The target is the putative damage-inducible protein DinB from Rhodobacterales.

Target sequence: MITGAYAREMARYSRWENSQLKGFLKALPDEELTRNQGAFFGSIMGTANHLLWGDWIWISRFDKGPGPGGGIPESVSICAGLSDWLSLRDTIDDRITRWSETLGDDELTGPFSWYSAAKEEEVTKPYAQCIIHMFNHQTHHRGQLHQMLTEAGSDAPVSDLVFLPEDF

Starting minibinder: MKEVKEFLKKRLEAFKEEVDPDSNAYKKIEEFLEFLDRGDNYSDADFLLDMFKFYFKHNLSDEDFEKVV

Modelled complex:
């Protein structure tokens, strides 16, 4: 279904998108970041927090490392402000990159299991599907952020993957 | 880097002795200790310190977090 090279390319794309997003978020006043725009997660900051939380919980499953302490309701406030969000975003991006560099094609044809707190049981799915889901989840919420940035009068990240710089 | 791992291990082992073995705090400390013991790509001291801070910030009460950090 996918290869390790796919995961490495998507990790590069994720870093590129997040780098652009950081720039636009830093350019907005805190009032705009926290204003409820009526989005599913309310504000730009809430949506950015949820995006980050999703990456953190999935990478914690994949690399079997430290994960967040809460679920979806807590995701919108995982960082109290932009400064912590910028730091944690960098740390999680680095973690996703390191994980992607260790993936072999052999393991991508097999199952993946994790304990789902929401279901209170172990869940098993194809590993490739779980990986695709993490990156698809990112794209979904970056689409929301693109619209929210535009509504706030800002520019938004270039999303066309084919323009990903070679050195990113 | 090995020094940062040993420092964090010693701090967590000491705090673990002060908490109820059945508590959430004890469980979260053990999970991070297992992470530190793996021979993985976590060689960067700044990465380990950041992950330590963010993990315990979001997994412990504010009171317990202040004791660990």
């Amino acid at each position: 279904m996918i290869t390790g090279a796919y995961a490495r390319e998507m990790a590069r794309y994720s870093r590129w998108e997040n780098s652009q997003l950081k720039g636009f978020l830093k350019a907005l006043p805190d009032e705009e970041l926290t204003r409820n725009q009526g989005a599913f997660f309310g504000s730009i900051m809430g949506t950015a927090n949820h995006l980050l939380w999703g990456d953190w919980i999935w990478i914690s499953r994949f690399d079997k490392g430290p994960g967040p302490g809460g679920g979806i309701p807590e995701s919108v406030s995982i960082c109290a402000g932009l400064s912590d969000w910028l730091s944690l975003r960098d740390t999680i991006d680095d973690r996703i990159t390191r994980w992607s560099e260790t993936l072999g094609d052999d393991e991508l044809t097999g199952p993946f299991s994790w304990y789902s707190a929401a279901k209170e049981e172990e869940v098993t799915k194809p590993y490739a599907q779980c990986i695709i889901h993490m990156f698809n989840h990112q794209t979904h919420h970056r689409g929301q952020l693109h619209q929210m940035l535009t509504e706030a009068g800002s520019d938004a990240p270039v999303s066309d993957l084919v323009f990903l710089p070679e050195d990113f | 880097m090995k020094e940062v791992k040993e420092f964090l291990k010693k701090r967590l082992e000491a705090f673990k002795e002060e908490v109820d073995p059945d508590s959430n705090a004890y469980k979260k400390i053990e999970e991070f200790l297992e992470f530190l013991d793996r021979g993985d790509n976590y060689s960067d001291a700044d990465f380990l310190l950041d992950m330590f801070k963010f993990y315990f910030k979001h997994n412990l009460s504010d009171e317990d977090f202040e004791k660990v950090v």

All structures and binding outcomes here are computed predictions, and none has been checked by experiment.

## Mutant 1

Arg38Lys + Tyr55Leu changes two helices of the starting binder. Arg38, in helix 2, hydrogen-bonds to the backbone of target Asp63 and Lys64, while Tyr55, in helix 3, rests against target Pro66. The predicted effect is strongly negative, and the model cannot place the binder reliably. Lysine has fewer hydrogen-bond donors, and leucine lacks a flat ring to lay against proline, so either edit could be responsible.

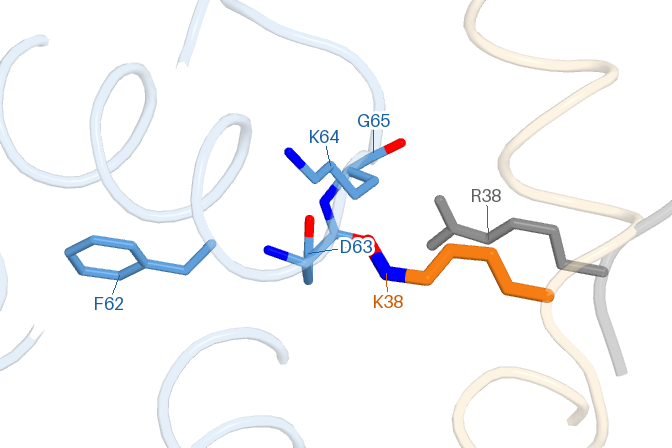
Arg38Lys near target Asp63 and Lys64, with the old side chain gray, the new one orange and target residues blue. In every panel, a dashed line is a polar contact in that particular model; the discussion ignores those that don't recur across predictions.

## Mutant 2

In Phe35Tyr + Tyr55Arg, both original rings touch target Pro66, and Phe35, from helix 2, also covers Gly65. This is a much poorer predicted binder, with no dependable docked structure. A hydroxyl or a charge may be costly to bury against this loop, though the edits cannot be separated.

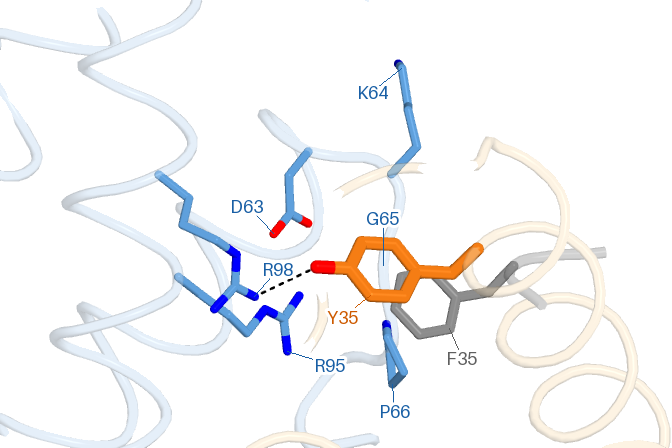
Phe35Tyr with target Gly65, Pro66 and neighboring residues.

## Mutant 3

Phe54Leu alters a helix 3 ring that lies against Asp84, Ser87 and Leu88 on a target helix. By the model, binding becomes far less likely, and no clear binding mode emerges. Leucine is still hydrophobic, so the ring's size or flat shape probably matters.

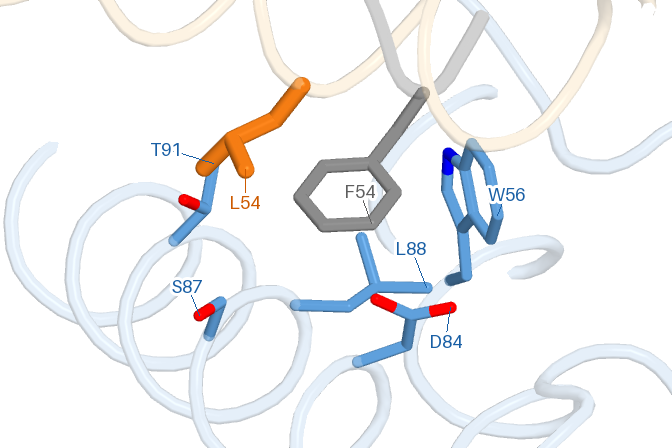
Phe54Leu beside target Asp84, Ser87 and Leu88.

## Mutant 4

Phe54Tyr adds a hydroxyl to the same ring, next to target Asp84, Ser87 and Leu88. The result is a poorer predicted binder. Tyr54 keeps Ser87 and Leu88 but loses Asp84, while binder Phe47 picks up target Asp94. The ring seems to preserve the docking, with the hydroxyl an awkward fit.

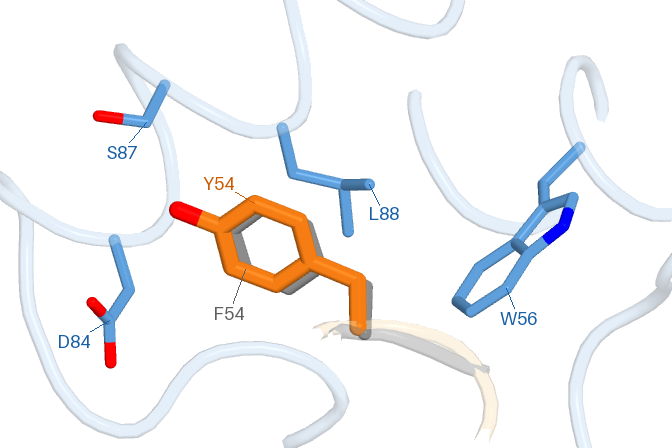
Phe54Tyr among target Trp56, Asp84, Ser87 and Leu88.

## Mutant 5

Phe35Leu + Phe47Ile makes two aromatic residues aliphatic. Phe35 covers target Gly65 and Pro66, and Phe47, in helix 3, leans on target Thr91 and Arg95. The predicted effect is large and negative, leaving the binder's position uncertain. Shrinking both side chains may remove too much contact surface.

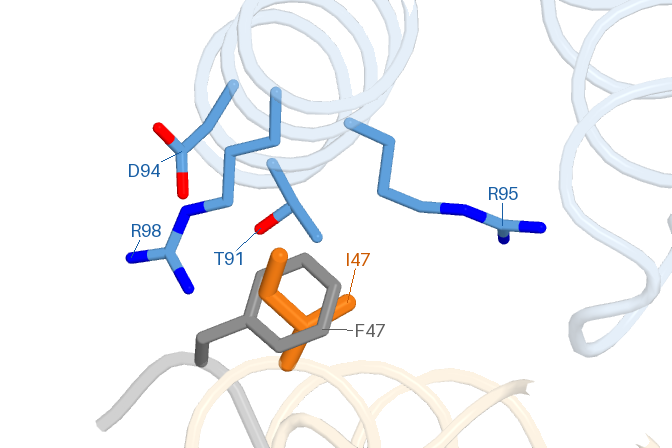
Phe47Ile near target Thr91, Asp94, Arg95 and Arg98.

## Mutant 6

Asp50His replaces a helix 3 residue that only grazes target Thr91. The model finds this mutant far less likely to bind and offers no trustworthy complex. Losing so faint a contact hardly explains that, but the bulkier histidine may crowd the target helix.

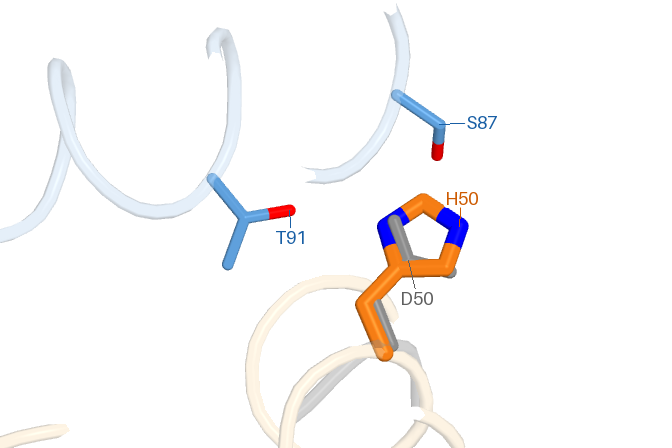
Asp50His opposite target Ser87 and Thr91.

## Mutant 7

Phe54Asn puts a small amide in place of the ring that meets target Asp84, Ser87 and Leu88. Predicted binding is much poorer, again without a reliable placement. Asparagine probably lacks both the bulk and the nonpolar surface needed to cover Leu88.

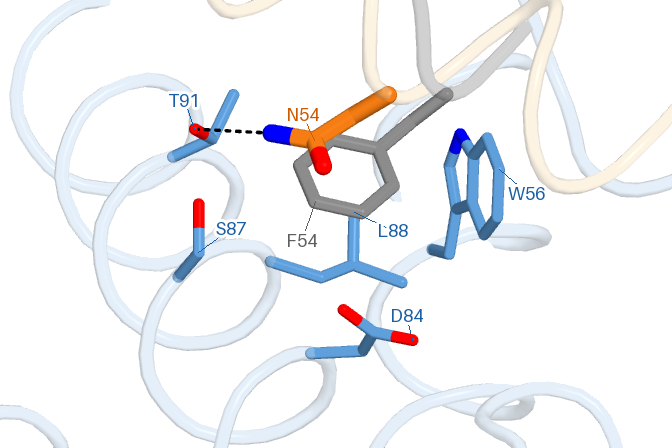
Phe54Asn with target Trp56, Asp84, Ser87 and Leu88.

## Mutant 8

Phe35Trp enlarges the ring over target Gly65 and Pro66. The predicted effect is positive, and this becomes the best design so far. Trp35 touches the same two residues, and binder Phe47 gains a contact with target Asp94. Glycine leaves the backbone exposed and proline offers a nonpolar ring, so the broad indole plausibly covers them more fully.

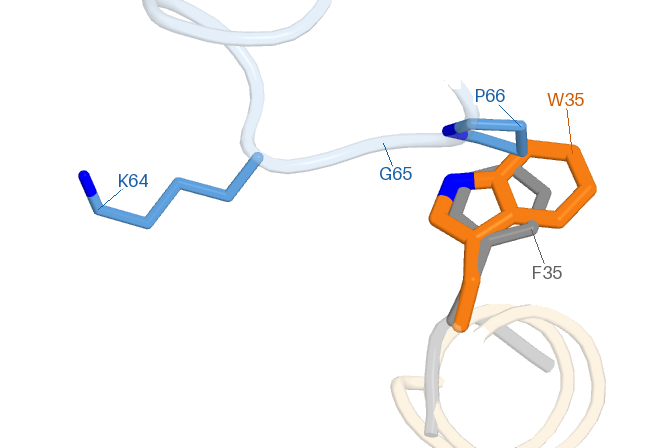
Phe35Trp against target Lys64, Gly65 and Pro66.

## Mutant 9

Tyr42Asn + Phe54Met is made on the Phe35Trp design. Binder Tyr42, in a loop, hydrogen-bonds to target Asp63 and touches Arg98, while Phe54 sits against Asp84, Ser87 and Leu88. The mutant is a far poorer predicted binder and docks differently. Asn42 bonds to the Asp63 backbone and touches Lys64, and Met54 ends up at Asp94, Arg95 and Arg98. Removing the ring at 54 may have freed helix 3 to move, although Tyr42Asn could contribute.

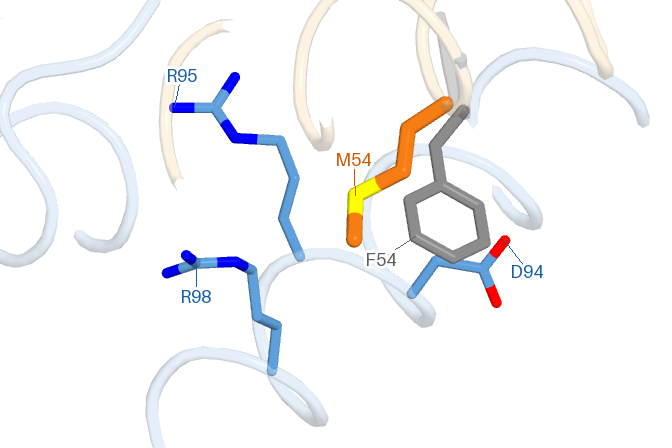
Phe54Met near target Asp94, Arg95 and Arg98, with the old binder laid onto the new pose.

## Mutant 10

Tyr55Met + Asn59Val edits two helix 3 residues facing the target loop. Tyr55 touches Pro66, and Asn59 hydrogen-bonds to the Gly67 backbone. Binding is much less likely by the model, which settles on no convincing arrangement. Valine cannot make that side-chain bond, and flexible methionine may be a poor substitute for a ring.

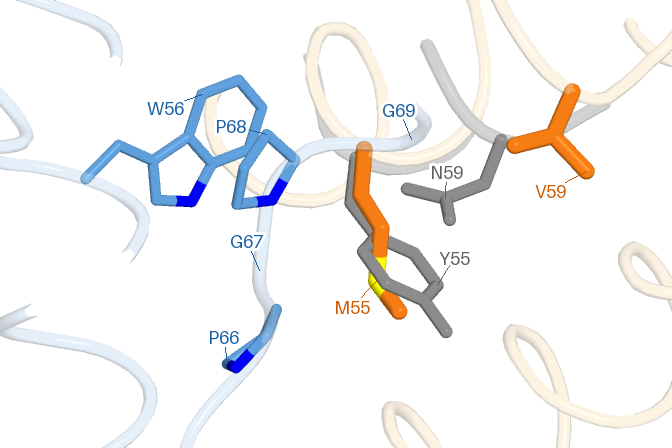
Tyr55Met + Asn59Val near target Trp56 and the loop from Pro66 to Gly69.

## Mutant 11

Val19Ala + Asp50Thr pairs a binder loop residue that has no lasting target contact with one that just brushes target Ser87 and Thr91. This is a better predicted binder, and both edits join Phe35Trp in the best design so far. Thr50 fits against Ser87, Leu88 and Thr91, while binder Phe54 trades Ser87 for target Trp56. Ala19 stays out of the interface. Threonine is the likelier contributor, being compact, uncharged and partly nonpolar, but neither edit is tested alone.

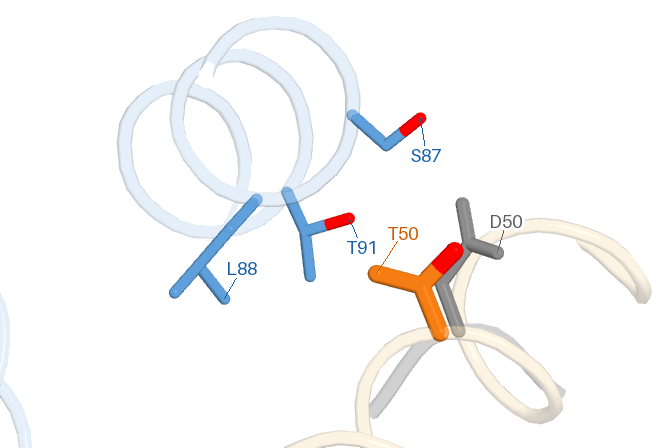
Asp50Thr facing target Ser87, Leu88 and Thr91.

## Mutant 12

In Glu34Asp + Ser43Ala, Glu34 of helix 2 has no regular partner on the target, and the binder loop's Ser43 hydrogen-bonds to target Asp94. Predicted binding is about the same, so the edits are not kept. Asp34 remains free, Ala43 only skims Asp94 and Arg98, and the backbone of binder Asn41 gains a bond to Arg98. The serine's bond looks dispensable or replaceable.

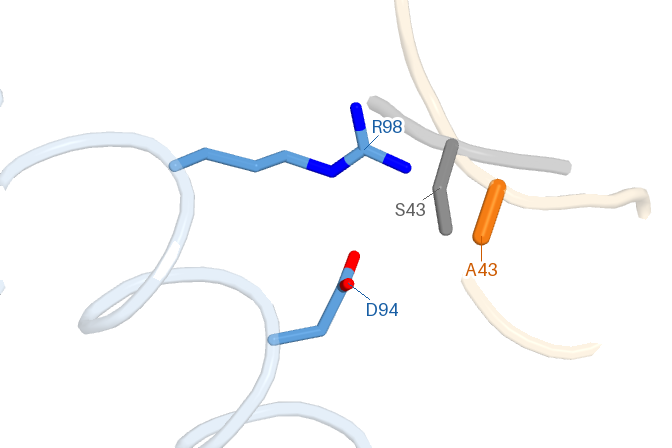
Ser43Ala near target Asp94 and Arg98.

## Mutant 13

Glu31Thr + His58Gly changes a helix 2 residue without steady target contacts and a well-connected one in helix 3. His58 touches target Trp56 and Ile78 and hydrogen-bonds to the Ile78 backbone. The predicted effect is roughly neutral, and the best design so far stands.

Gly58 loses those contacts, and the binder's Ser43 and Asn59 lose their bonds to Asp94 and Gly67. In exchange, Thr31 meets target Gly65, Trp35 bonds to Asp63 and touches Arg95, and Asn41 bonds to Arg98. Gains around helix 2 may offset the losses.

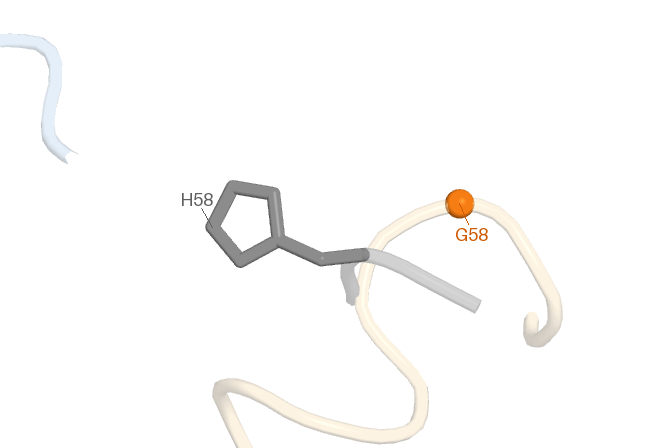
His58Gly with the old binder laid onto the new pose and no target residue near enough to draw.

## Mutant 14

Asp40Gly + Phe47Glu replaces a binder loop residue that grazes target Arg98 and the ring lying across Thr91, Asp94 and Arg95. The model rates binding about equally likely, and neither edit is carried forward.

Gly40 makes no steady contact. Glu47 keeps Thr91 and forms a salt bridge with Arg98, but sits near the like-charged Asp94. Binder Asn41 gains bonds to Asp63 and Arg98, while Arg38 loses its Asp63 bond and Lys64 packing, and Ser43 loses its Asp94 bond. The new polar contacts may make up for the missing ring.

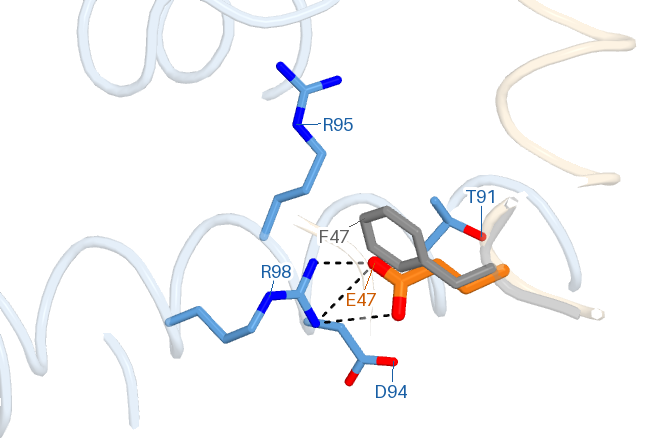
Phe47Glu among target Thr91, Asp94, Arg95 and Arg98.

## Mutant 15

Phe47His + Tyr55Leu swaps the ring on target Thr91, Asp94 and Arg95 and the ring on Pro66. The predicted effect is sharply negative. His47 touches Asp90, Thr91 and Asp94 and bonds to Thr91, but leaves Arg95. Leu55 still reaches Pro66, binder Trp35 gains Arg95, and the Ser43 backbone bonds to Asp94. The contacts do not explain the drop, though Tyr55Leu was also part of mutant 1.

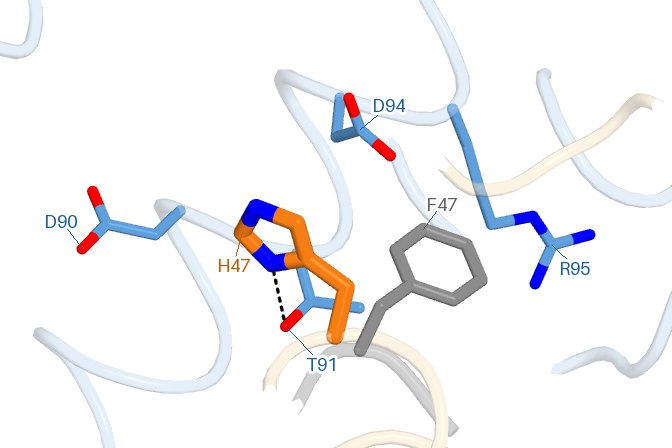
Phe47His beside target Asp90, Thr91, Asp94 and Arg95.

## Mutant 16

Phe47Asn + Met51Tyr changes neighbors on helix 3. Phe47 covers target Thr91, Asp94 and Arg95, and Met51 nestles among Trp56, Thr91 and Arg95. A much poorer predicted binder results.

Asn47 keeps Thr91 and bonds to Asp94. Tyr51 bonds to Trp56, Arg95 and the Pro66 backbone, and the binder's Trp35 and Tyr42 add contacts too. However, binder Phe32 loses Pro66, Phe54 loses Trp56, and Lys53 loses its salt bridge with Asp84. The rigid tyrosine may displace useful packing, although the loss of Phe47 could also matter.

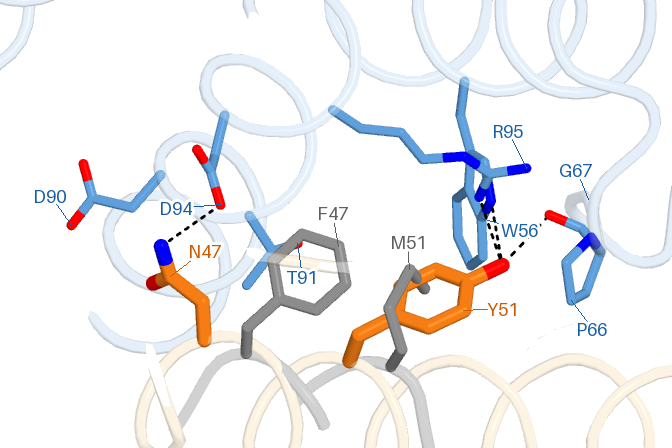
Phe47Asn + Met51Tyr with target Trp56, Pro66, Thr91, Asp94 and Arg95.

## Mutant 17

In Phe54His + Tyr55Met, the original Phe54 contacts target Trp56, Asp84 and Leu88, and Tyr55 contacts Pro66. By the model this mutant is far less likely to bind, and its docking is unresolved. A smaller, polar ring at 54 would fit the earlier pattern of losses there, but Met55 may share the blame.

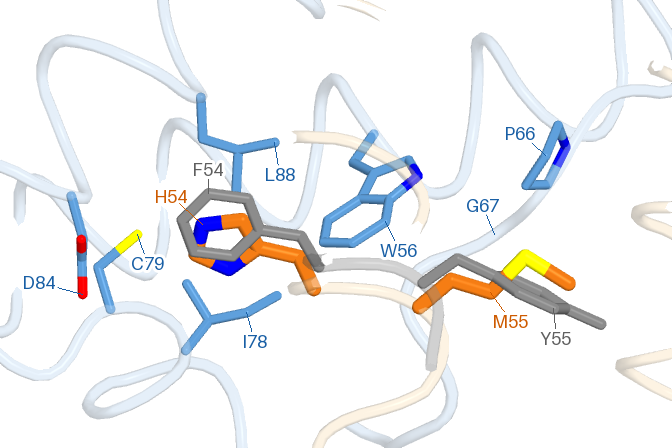
Phe54His + Tyr55Met near target Trp56, Pro66, Asp84 and Leu88.

## Mutant 18

Asn41Gln + Asn59Ile alters a binder loop residue in faint contact with target Arg98 and the amide bonded to the Gly67 backbone. The predicted effect is heavily negative. Gln41 bonds to Arg98 through its backbone and binder Tyr42 touches Arg98, but Ile59 finds no steady partner. Binder His58 loses Trp56 and its Ile78 bond, and Ser43 loses its Asp94 bond. Mutant 13 tolerated similar losses, so the branched isoleucine may itself fit badly, or the gains here may be too small to compensate.

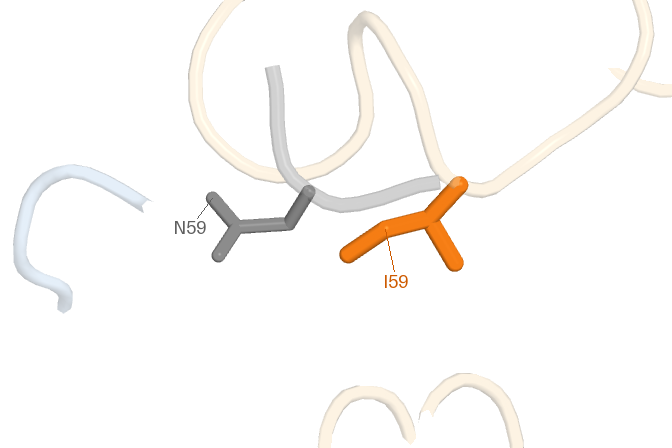
Asn59Ile with the old binder laid onto the new pose and no target residue close enough to show.

## Mutant 19

Phe32Tyr + Tyr55Trp enlarges two rings, from helices 2 and 3, that both touch target Pro66. This is a far poorer predicted binder. Both new rings keep Pro66, and binder Phe54 regains Ser87, so the contacts give no clear explanation. There may be little spare room on these sides of the proline.

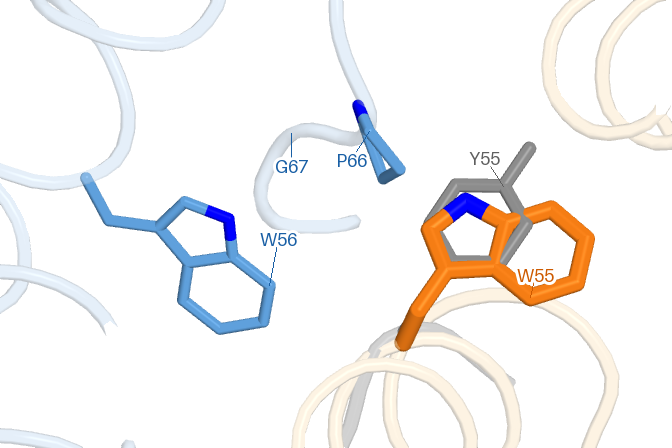
Phe32Tyr + Tyr55Trp's edit at position 55, beside target Trp56, Pro66 and Gly67.

## The final design and what the target wants

The best design overall is mutant 11, carrying Val19Ala + Phe35Trp + Asp50Thr. It is a far better predicted binder than the start, with a confidently modelled interface.

Final sequence: MKEVKEFLKKRLEAFKEEADPDSNAYKKIEEFLEWLDRGDNYSDADFLLTMFKFYFKHNLSDEDFEKVV

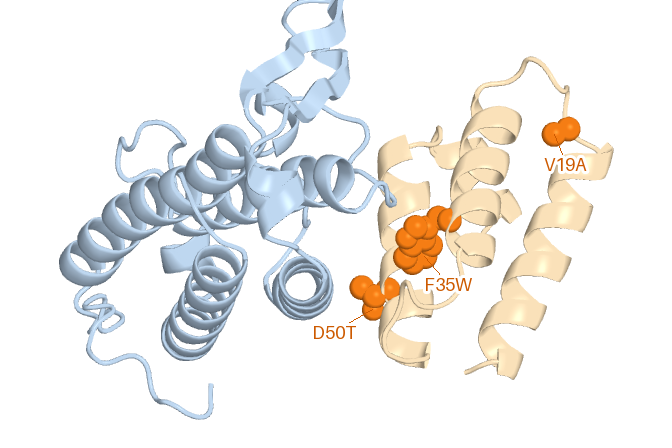
The final complex, with the target pale blue, the binder pale orange and side chains that differ from the start as orange spheres.

The predictions favor aromatic cover for the target's Gly65 and Pro66, supplied by binder Phe32, Trp35 and Tyr55. Tryptophan at 35 is the only improvement isolated as a single edit. Every mutant that replaces Tyr55 fares much worse, although each carries a second edit.

Around target Trp56 and the helix from Asp84 to Arg95, the model prefers closely fitted packing. Binder position 54 wants phenylalanine, since leucine, asparagine and even tyrosine each lower predicted binding. Position 50 does best with compact, neutral threonine and badly with histidine. Met51 and Phe47 complete this surface, though glutamate at 47 is tolerated alongside Asp40Gly, perhaps because it pairs with target Arg98.

Polar binder residues line the edges: Arg38, Tyr42, Ser43, Lys53, His58 and Asn59. Ser43 and His58 appear replaceable when other contacts form, whereas both mutants with a branched hydrophobic residue at 59 fare poorly. The predictions argue against shrinking the rings at 54 and 55, adding bulk at 50 or 51, and chasing extra hydrogen bonds at the expense of the central packing.